# Shaping a nanobody against lipid A 3-O-deacylase

The target is an archaeal lipid A 3-O-deacylase, possibly one domain of it: MRKGNIYGKIPKKLPKELFNTIISGNKIKIERIVSKKHKSPKGYWYDQNENEFVMILKGNAELTFIVNKKFKKLKMRKGNYVNIPSHLKHRVDKTSKETVWLAIFY

The starting nanobody, numbered sequentially along its chain, is: QVQLQESGGGLVQAGGSLRLSCAASEHTFSIKATGWFRQAPGKEREFVAAINWKGGSTYYADSVKGRFTISRDNAKRTQYLQMSSLKPEDTAVYYCAAGRFSHRLLYDNAYDYWGQGTQVTVSS

Predicted complex (target, then binder):
């Protein structure tokens, strides 16, 4: 049995976003993500094979999607979630001083 | 388990070209993405390039855009990094990596399997 606290042991300084694998199975991966004002690198768009369910547990963020060749923005705060279908291009444009995310790739 | 083997490194003059190869031992059907990282002495390992095997999206570090090309040959189970217009700053050990998932390909913790590295040295 493995247990923990999703808010536990977050360093005061993060030069890069922190990605912690909680579960890595054959068909599912669960991560905690901690952002401290980090955002996607310039020009970088995620384009992944997996569907991604992602939820904000603390703080806030802004995602941008490419839908039908247009940018669509989504502001997220604590308790908000989105399911990102496979190959939907997206990026993170803003995060707060401390944004804690739960992400599930399936 | 997937094992990765790099080849194609060596000494080249500035402005020259090299092609790195990364061969997978077997069971590549579980691999969804591959990437290349490099590490110069006394520096942290850094991202170079990655390719998502489905859909073919490619990603490059700013320092190599326009000079390096990542590709794959599914028939040979081999991935390639074509390096052109090489600079002394490209001198490093180059590592190939493979992941069972294709998210966050700029980050080394996205990858499950790593090669042992091949030295590239670019002389002025």
């Amino acid at each position: 049995m493995r247990k923990g606290n999703i808010y536990g042991k977050i360093p005061k300084k993060l030069p890069k976003e922190l990605f912690n694998t909680i579960i890595s199975g054959n068909k599912i991966k669960i991560e905690r993500i901690v952002s401290k004002k980090h955002k996607s690198p310039k020009g970088y768009w995620y384009d992944q094979n997996e569907n991604e369910f992602v939820m904000i547990l603390k703080g806030n963020a802004e995602l941008t999607f490419i839908v039908n060749k247009k940018f669509k923005k989504l502001k997220m705060r604590k308790g908000n979630y989105v399911n990102i279908p496979s190959h939907l291009k997206h990026r993170v444009d803003k995060t707060s001083k401390e944004t804690v995310w739960l992400a599930i790739f399936y | 388990q997937v094992q990765l083997q790099e080849s194609g490194g060596g000494l080249v003059q500035a402005g020259g070209s090299l092609r790195l190869s990364c061969a997978a031992s077997e069971h590549t059907f579980s691999i969804k993405a591959t990437g290349w990282f490099r590490q110069a002495p006394g520096k942290e390992r850094e991202f170079v390039a990655a390719i998502n095997w489905k859909g073919g999206s490619t990603y490059y570090a700013d320092s190599v855009k326009g000079r390096f090309t990542i590709s794959r040959d599914n028939a040979k189970r081999t991935q390639y990094l074509q390096m052109s217009s090489l600079k002394p700053e490209d001198t490093a050990v180059y590592y190939c990596a493979a992941g069972r998932f294709s998210h966050r390909l700029l980050y080394d913790n996205a990858y499950d399997y790593w090669g042992q590295g091949t030295q590239v040295t670019v002389s002025s």

All structures and binding effects described here are predictions; none is measured.

## CDR3, CDR2 and the target loop from P41 to E50

The first candidate carries S102L in the binder's CDR3. S102 hydrogen-bonds to target E50 and the backbone of target N49. In the model, the variant binds far less strongly than the starting design, which remains the incumbent, or best design so far. No reliable binding geometry emerges, plausibly because leucine puts hydrocarbon bulk where a hydroxyl meets polar partners.

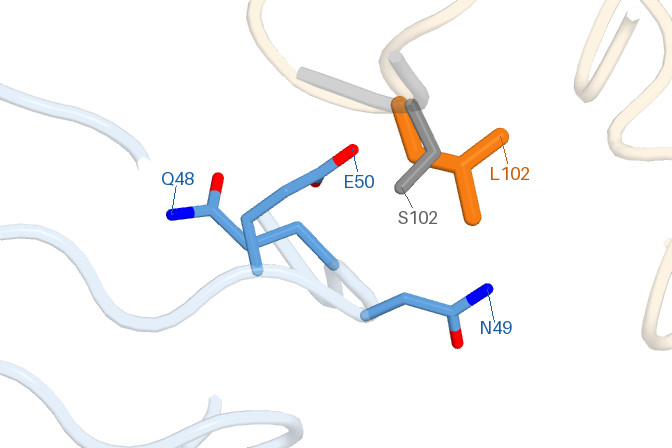
S102L is shown near target Q48, N49 and E50, with the old side chain gray, the new one orange and target residues blue. Only one of the repeated predictions is pictured each time, with dashes for its possible hydrogen bonds; the description keeps to bonds found in a majority of the models.

Next comes N52I in CDR2, where the asparagine hydrogen-bonds to target N49 and the D47 backbone. The mutation is expected to leave affinity about intact, and the incumbent stays. Isoleucine only grazes those residues, and binder S57 loses its bond to D47. These hydrogen bonds may be worth little, since water can satisfy the same groups.

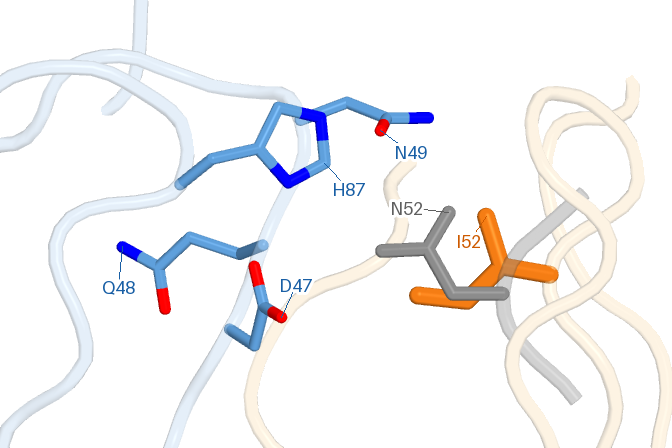
N52I is shown with target D47, Q48, N49 and H87.

T34V, L106I and Y107W arrive together. Binder T34 has no lasting target contact, L106 rests against target P41 and Y44, and Y107 lies on target F19. The set is likely an improvement and becomes the incumbent. V34 stays off the target, I106 keeps leucine's partners, and W107 reaches target Y44 and Y46 as well as F19. Binder S102 also gains a hydrogen bond to target N49. The broader indole may bury more aromatic surface, though no mutation is isolated.

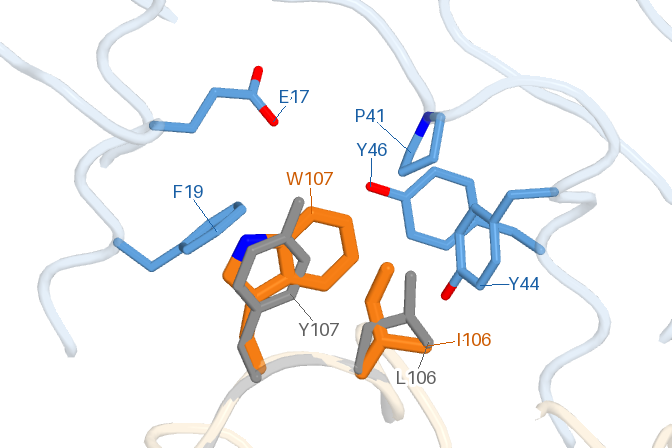
Y107W and L106I appear with target F19, P41, Y44 and Y46.

Another candidate combines N52F, Y59R and L105F. N52 bonds to target D47 and N49, Y59 leans on target Y44 and bonds to the W45 and D47 backbones, and binder L105 brushes Y44. Predicted engagement with the target fades sharply, so the set is dropped. The model cannot place this variant with confidence. New phenyl rings might crowd the target loop, but the cause is unresolved.

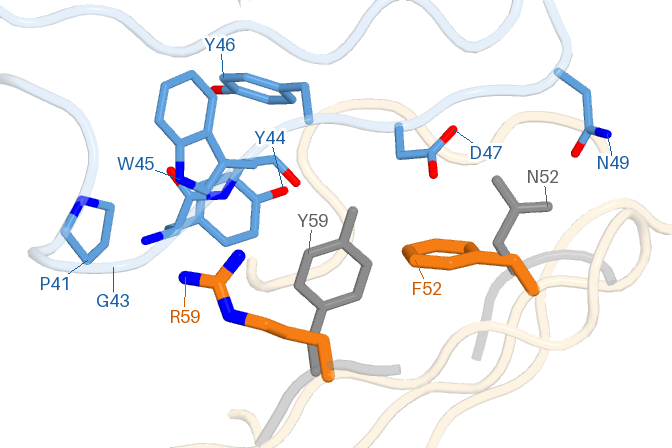
Y59R and N52F, overlaid on the earlier design's pose, appear with target Y44, W45, D47 and N49.

## CDR3 across the target's strands and loops

F101G, W107Y and N109D all alter CDR3. F101 nestles among target K27, I28, K29, E50 and F105, W107 covers target F19, Y44 and Y46, and N109 touches F19 and bonds to its backbone. According to the structural model, the trio greatly decreases binding, and the incumbent stands. No dependable complex forms. Removing a well-surrounded ring is a plausible cost, although the other mutations may share the blame.

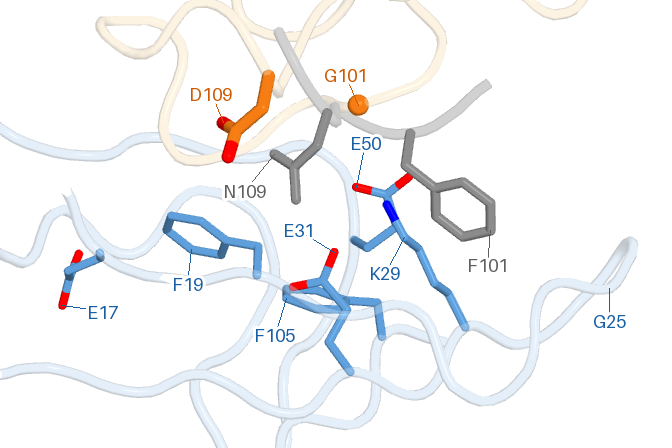
F101G and N109D are shown with target F19, K29, E31, E50 and F105.

Now consider Y59S, S102E and I106K. Y59 meets target Y44, W45 and D47, S102 bonds to target N49 and E50, and I106 sits against target P41 and Y44. This variant is predicted to bind less strongly than the incumbent and is set aside. S59 and K106 make no steady contact, while E102 lies against N49 and keeps only its backbone bond to E50. Binder N52 and S57 lose their hydrogen bonds too. New bonds from binder R100 and N109 apparently cannot offset the looser hold on this loop.

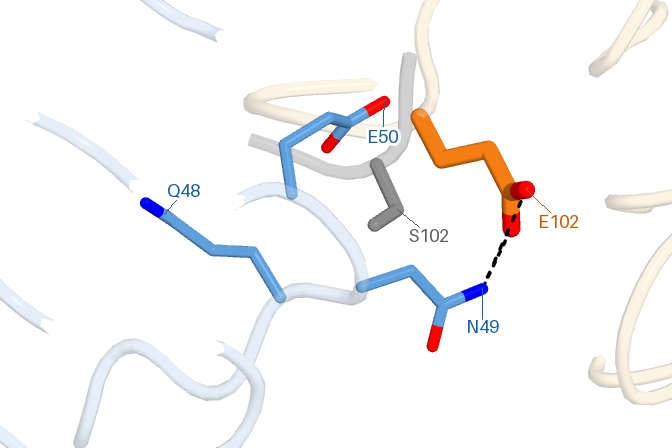
S102E appears beside target Q48, N49 and E50.

G56L, S102G and N109K change a noncontacting glycine, the serine at target N49 and E50, and the asparagine on target F19. Together they are expected to lower affinity greatly and are not kept. L56 finds no partner, G102 bonds through its backbone alone, and K109 leaves F19 and merely skims target K29. The missing hydroxyl, a floppier loop and lysine near lysine could each contribute.

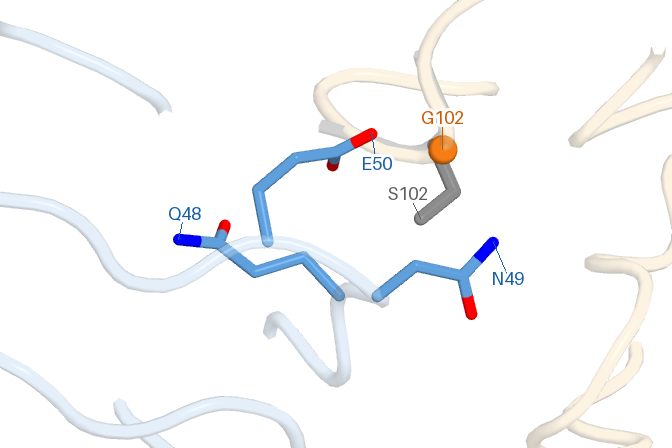
S102G is shown with target Q48, N49 and E50.

The next candidate joins F101V, S102G and H103F. F101 contacts target K27 to K29, E50 and F105, and S102 bonds to target N49 and E50. H103 lies against target K29, Q48 and F105 and hydrogen-bonds to target E31. The combination is likely a major setback and is discarded. No trustworthy placement results, perhaps because it removes an aromatic ring and neighbouring hydrogen-bonding groups all at once.

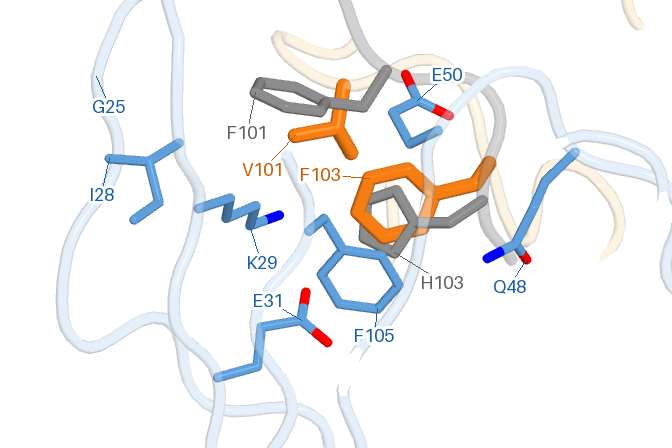
H103F and F101V appear with target K29, E31, Q48, E50 and F105.

S102T adds a methyl group to the serine facing target N49 and E50. Engagement likely remains steady in the model, so the incumbent is unchanged. Threonine still bonds to E50 and the N49 backbone and now rests against N49, although binder N52, Y59 and R104 lose hydrogen bonds elsewhere. Keeping a hydroxyl close to the backbone probably explains the tolerance.

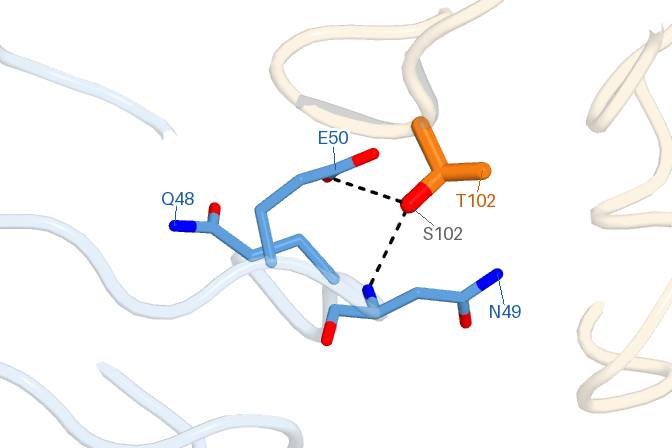
S102T is drawn beside target Q48, N49 and E50.

S102R replaces that same serine, with its bonds to target N49 and E50, by a long cation. According to the model, this greatly decreases binding, and serine stays. The variant has no convincing docked arrangement. Despite the nearby acid, arginine presumably holds its polar end too far out to stand in for the hydroxyl.

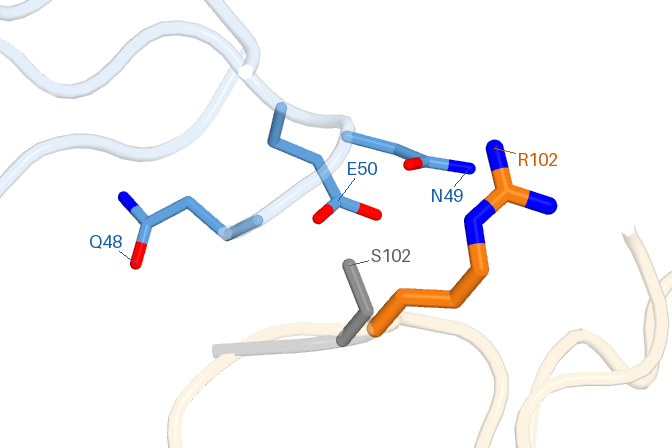
S102R is shown near target Q48, N49 and E50.

## CDR2 and the start of CDR3

Y59R, G99A and S102T are tried together. Y59 contacts target Y44, W45 and D47, G99 has no steady partner, and S102 bonds to target N49 and E50. The variant is predicted to bind more strongly than the incumbent and replaces it. R59 keeps the Y44 contact and the W45 backbone bond, A99 stays off the target, and T102 behaves as before. Binder H103 gains contact with target E31, but CDR2 loses its bonds to D47, and binder R104 nears the like charge of target K29. These contacts do not readily explain the gain. Since S102T alone is neutral, the other mutations or the combination probably matter, with alanine perhaps stiffening CDR3.

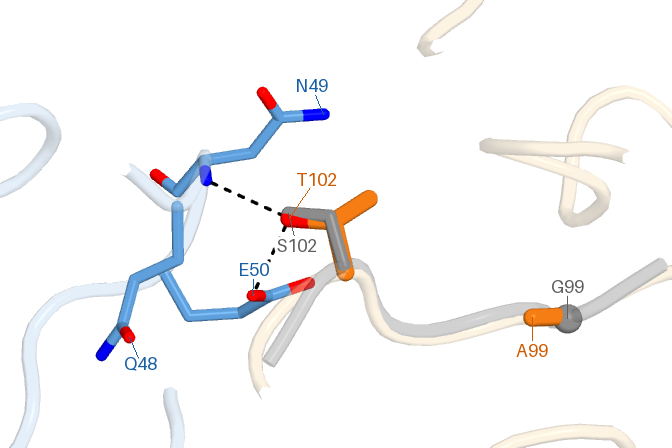
S102T and G99A appear with target Q48, N49 and E50.

N52Q, R59Y and D112E follow. N52 now bonds only to target N49, R59 meets target Y44 and W45, and D112 grazes target S24. The set is expected to lower affinity and is rejected. Q52 trades N49 for the target's D47 backbone, Y59 contacts Y44 and that same backbone, and E112 still only grazes S24. Bonding to D47 apparently does not ensure a gain, but the contacts leave the decline unexplained.

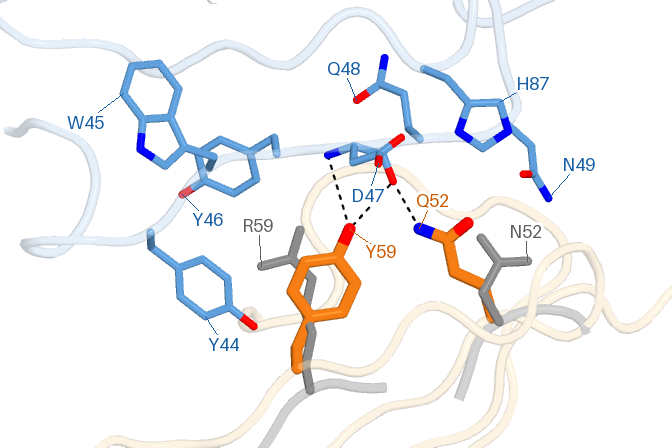
R59Y and N52Q are shown with target Y44, W45, D47 and N49.

R100W, F101L and T102A alter consecutive residues. R100 hydrogen-bonds to target S24 and the G25 backbone, F101 sits among target K27 to K29 and E50, and T102 bonds to target N49 and E50. This is likely a large setback, and the incumbent holds. The model settles on no clear complex. Lost polar groups and a lost ring at 101 are plausible causes that cannot be separated here.

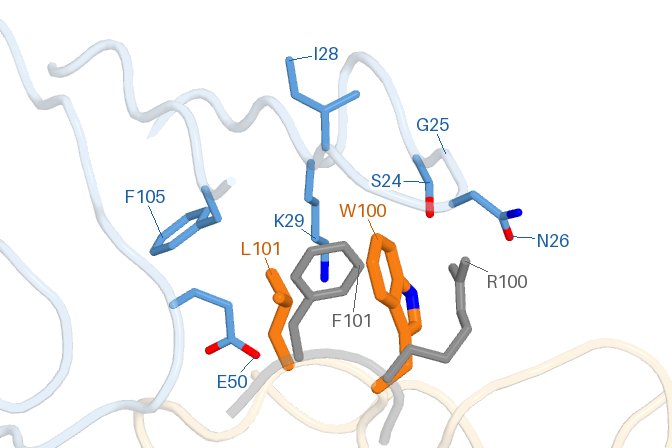
F101L and R100W appear with target S24, G25, I28, K29 and E50.

Take K54E, F101W and N109H next. K54 lightly touches target N49, F101 lies along target K27 to K29 and E50, and N109 rests on target F19. Modelled engagement stays about level, so none is carried forward. E54 hydrogen-bonds to N49, H109 stays on F19, and W101 keeps phenylalanine's partners while adding target F105 and a bond to target S24. The site seems to accept a larger aromatic, yet extra contacts need not improve predicted affinity.

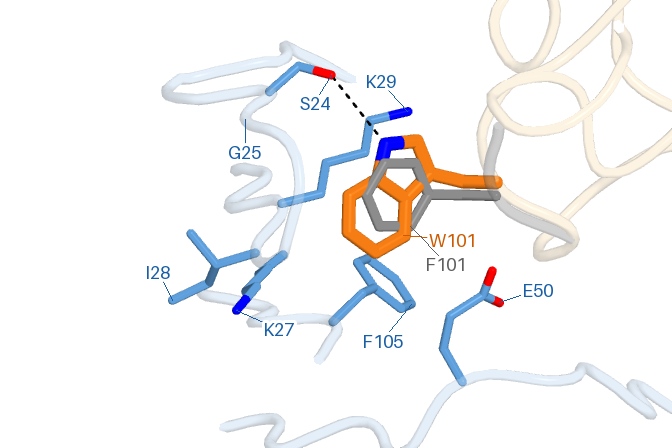
F101W is shown with target S24, K27, I28, K29, E50 and F105.

R59L removes the arginine that lies on target Y44 and bonds to the W45 backbone. According to the structural model, binding is essentially unaffected, and arginine stays. Leucine makes no lasting contact, which suggests that arginine's contacts contribute little.

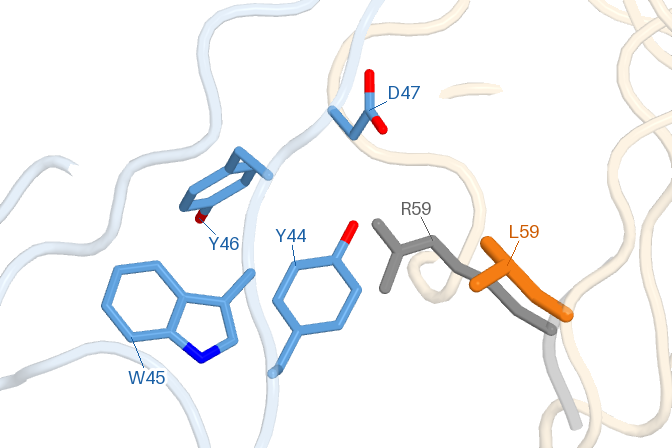
R59L appears beside target Y44, W45, Y46 and D47.

## The centre and flank of CDR3

T102F replaces the threonine bonded to target N49 and E50. The variant is computed to bind far less strongly than the incumbent and is dropped. No credible bound position is found. As with leucine, a bulky nonpolar group probably cannot satisfy this polar site.

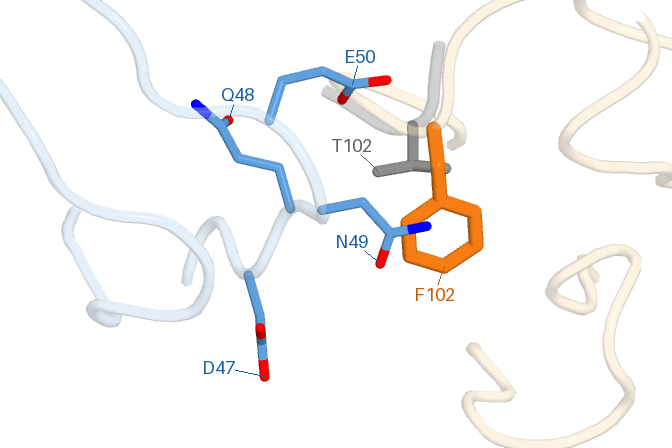
T102F is shown with target D47, Q48, N49 and E50.

A110G removes the methyl group from a binder residue that just brushes target K29. It is expected to raise affinity, and the variant becomes the incumbent. Glycine has no steady target contact, and binder H103 no longer presses against target E31, so contacts do not explain the gain. Glycine may let CDR3 adopt a less strained shape.

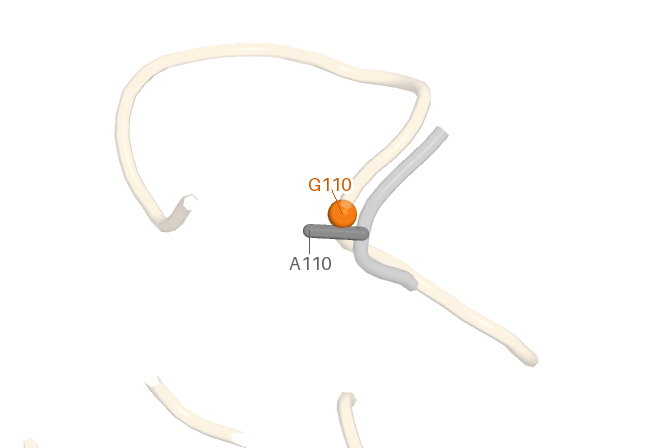
A110G is shown with no target residue close enough to draw.

R59H, T102Q and W107E form another candidate. R59 meets target Y44 and W45, T102 bonds to target N49 and E50, and W107 now covers target P41, Y44 and Y46. The set is likely a severe setback and is not adopted. H59 loses contact, Q102 bonds to N49 but holds E50 only through its own backbone, and E107 touches target F19 instead of tryptophan's patch. Binder E44 also loses its salt bridge to target K16. Giving up both the hydroxyl and the aromatic cover may account for the decline.

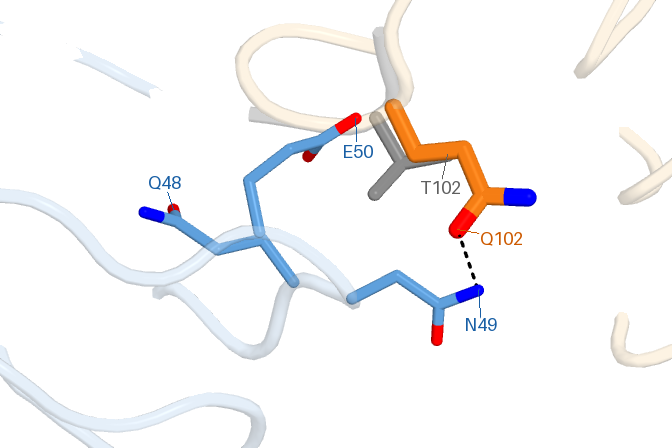
T102Q appears with target Q48, N49 and E50.

## The whole interface

The best design overall carries T34V, Y59R, G99A, S102T, L106I, Y107W and A110G. It is predicted to bind far better than the starting nanobody, with moderate confidence in its modelled interface.

Its sequence is: QVQLQESGGGLVQAGGSLRLSCAASEHTFSIKAVGWFRQAPGKEREFVAAINWKGGSTRYADSVKGRFTISRDNAKRTQYLQMSSLKPEDTAVYYCAAARFTHRLIWDNGYDYWGQGTQVTVSS

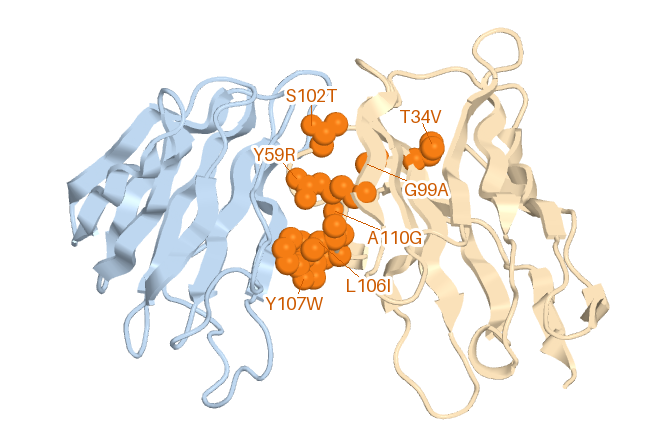
The final complex shows the target in pale blue, the binder in pale orange and side chains that differ from the start as orange spheres.

The predictions favor an interface carried by CDR3. Binder position 102 gives the clearest lesson: a small hydroxyl side chain, serine or threonine, suits target N49 and E50, whereas leucine, arginine and phenylalanine each sharply reduce predicted binding.

Evidence from combined mutations favors phenylalanine or tryptophan at binder 101, against target K27 to K29 and F105, and isoleucine and tryptophan at binder 106 and 107, over the patch formed by target P41, Y44 and Y46. Shrinking 101 or placing charge at 106 or 107 appears only in poorer candidates and is best avoided. Binder R100 at target S24 and G25, and binder H103 and R104 at target E31, supply polar contacts that seem worth keeping, though none is tested alone.

CDR2 looks more forgiving, since isoleucine at 52 and leucine at 59 each leave predicted binding about level. The predictions also favor glycine at binder 110, so residues that may shape the loop deserve attention alongside those that touch the target.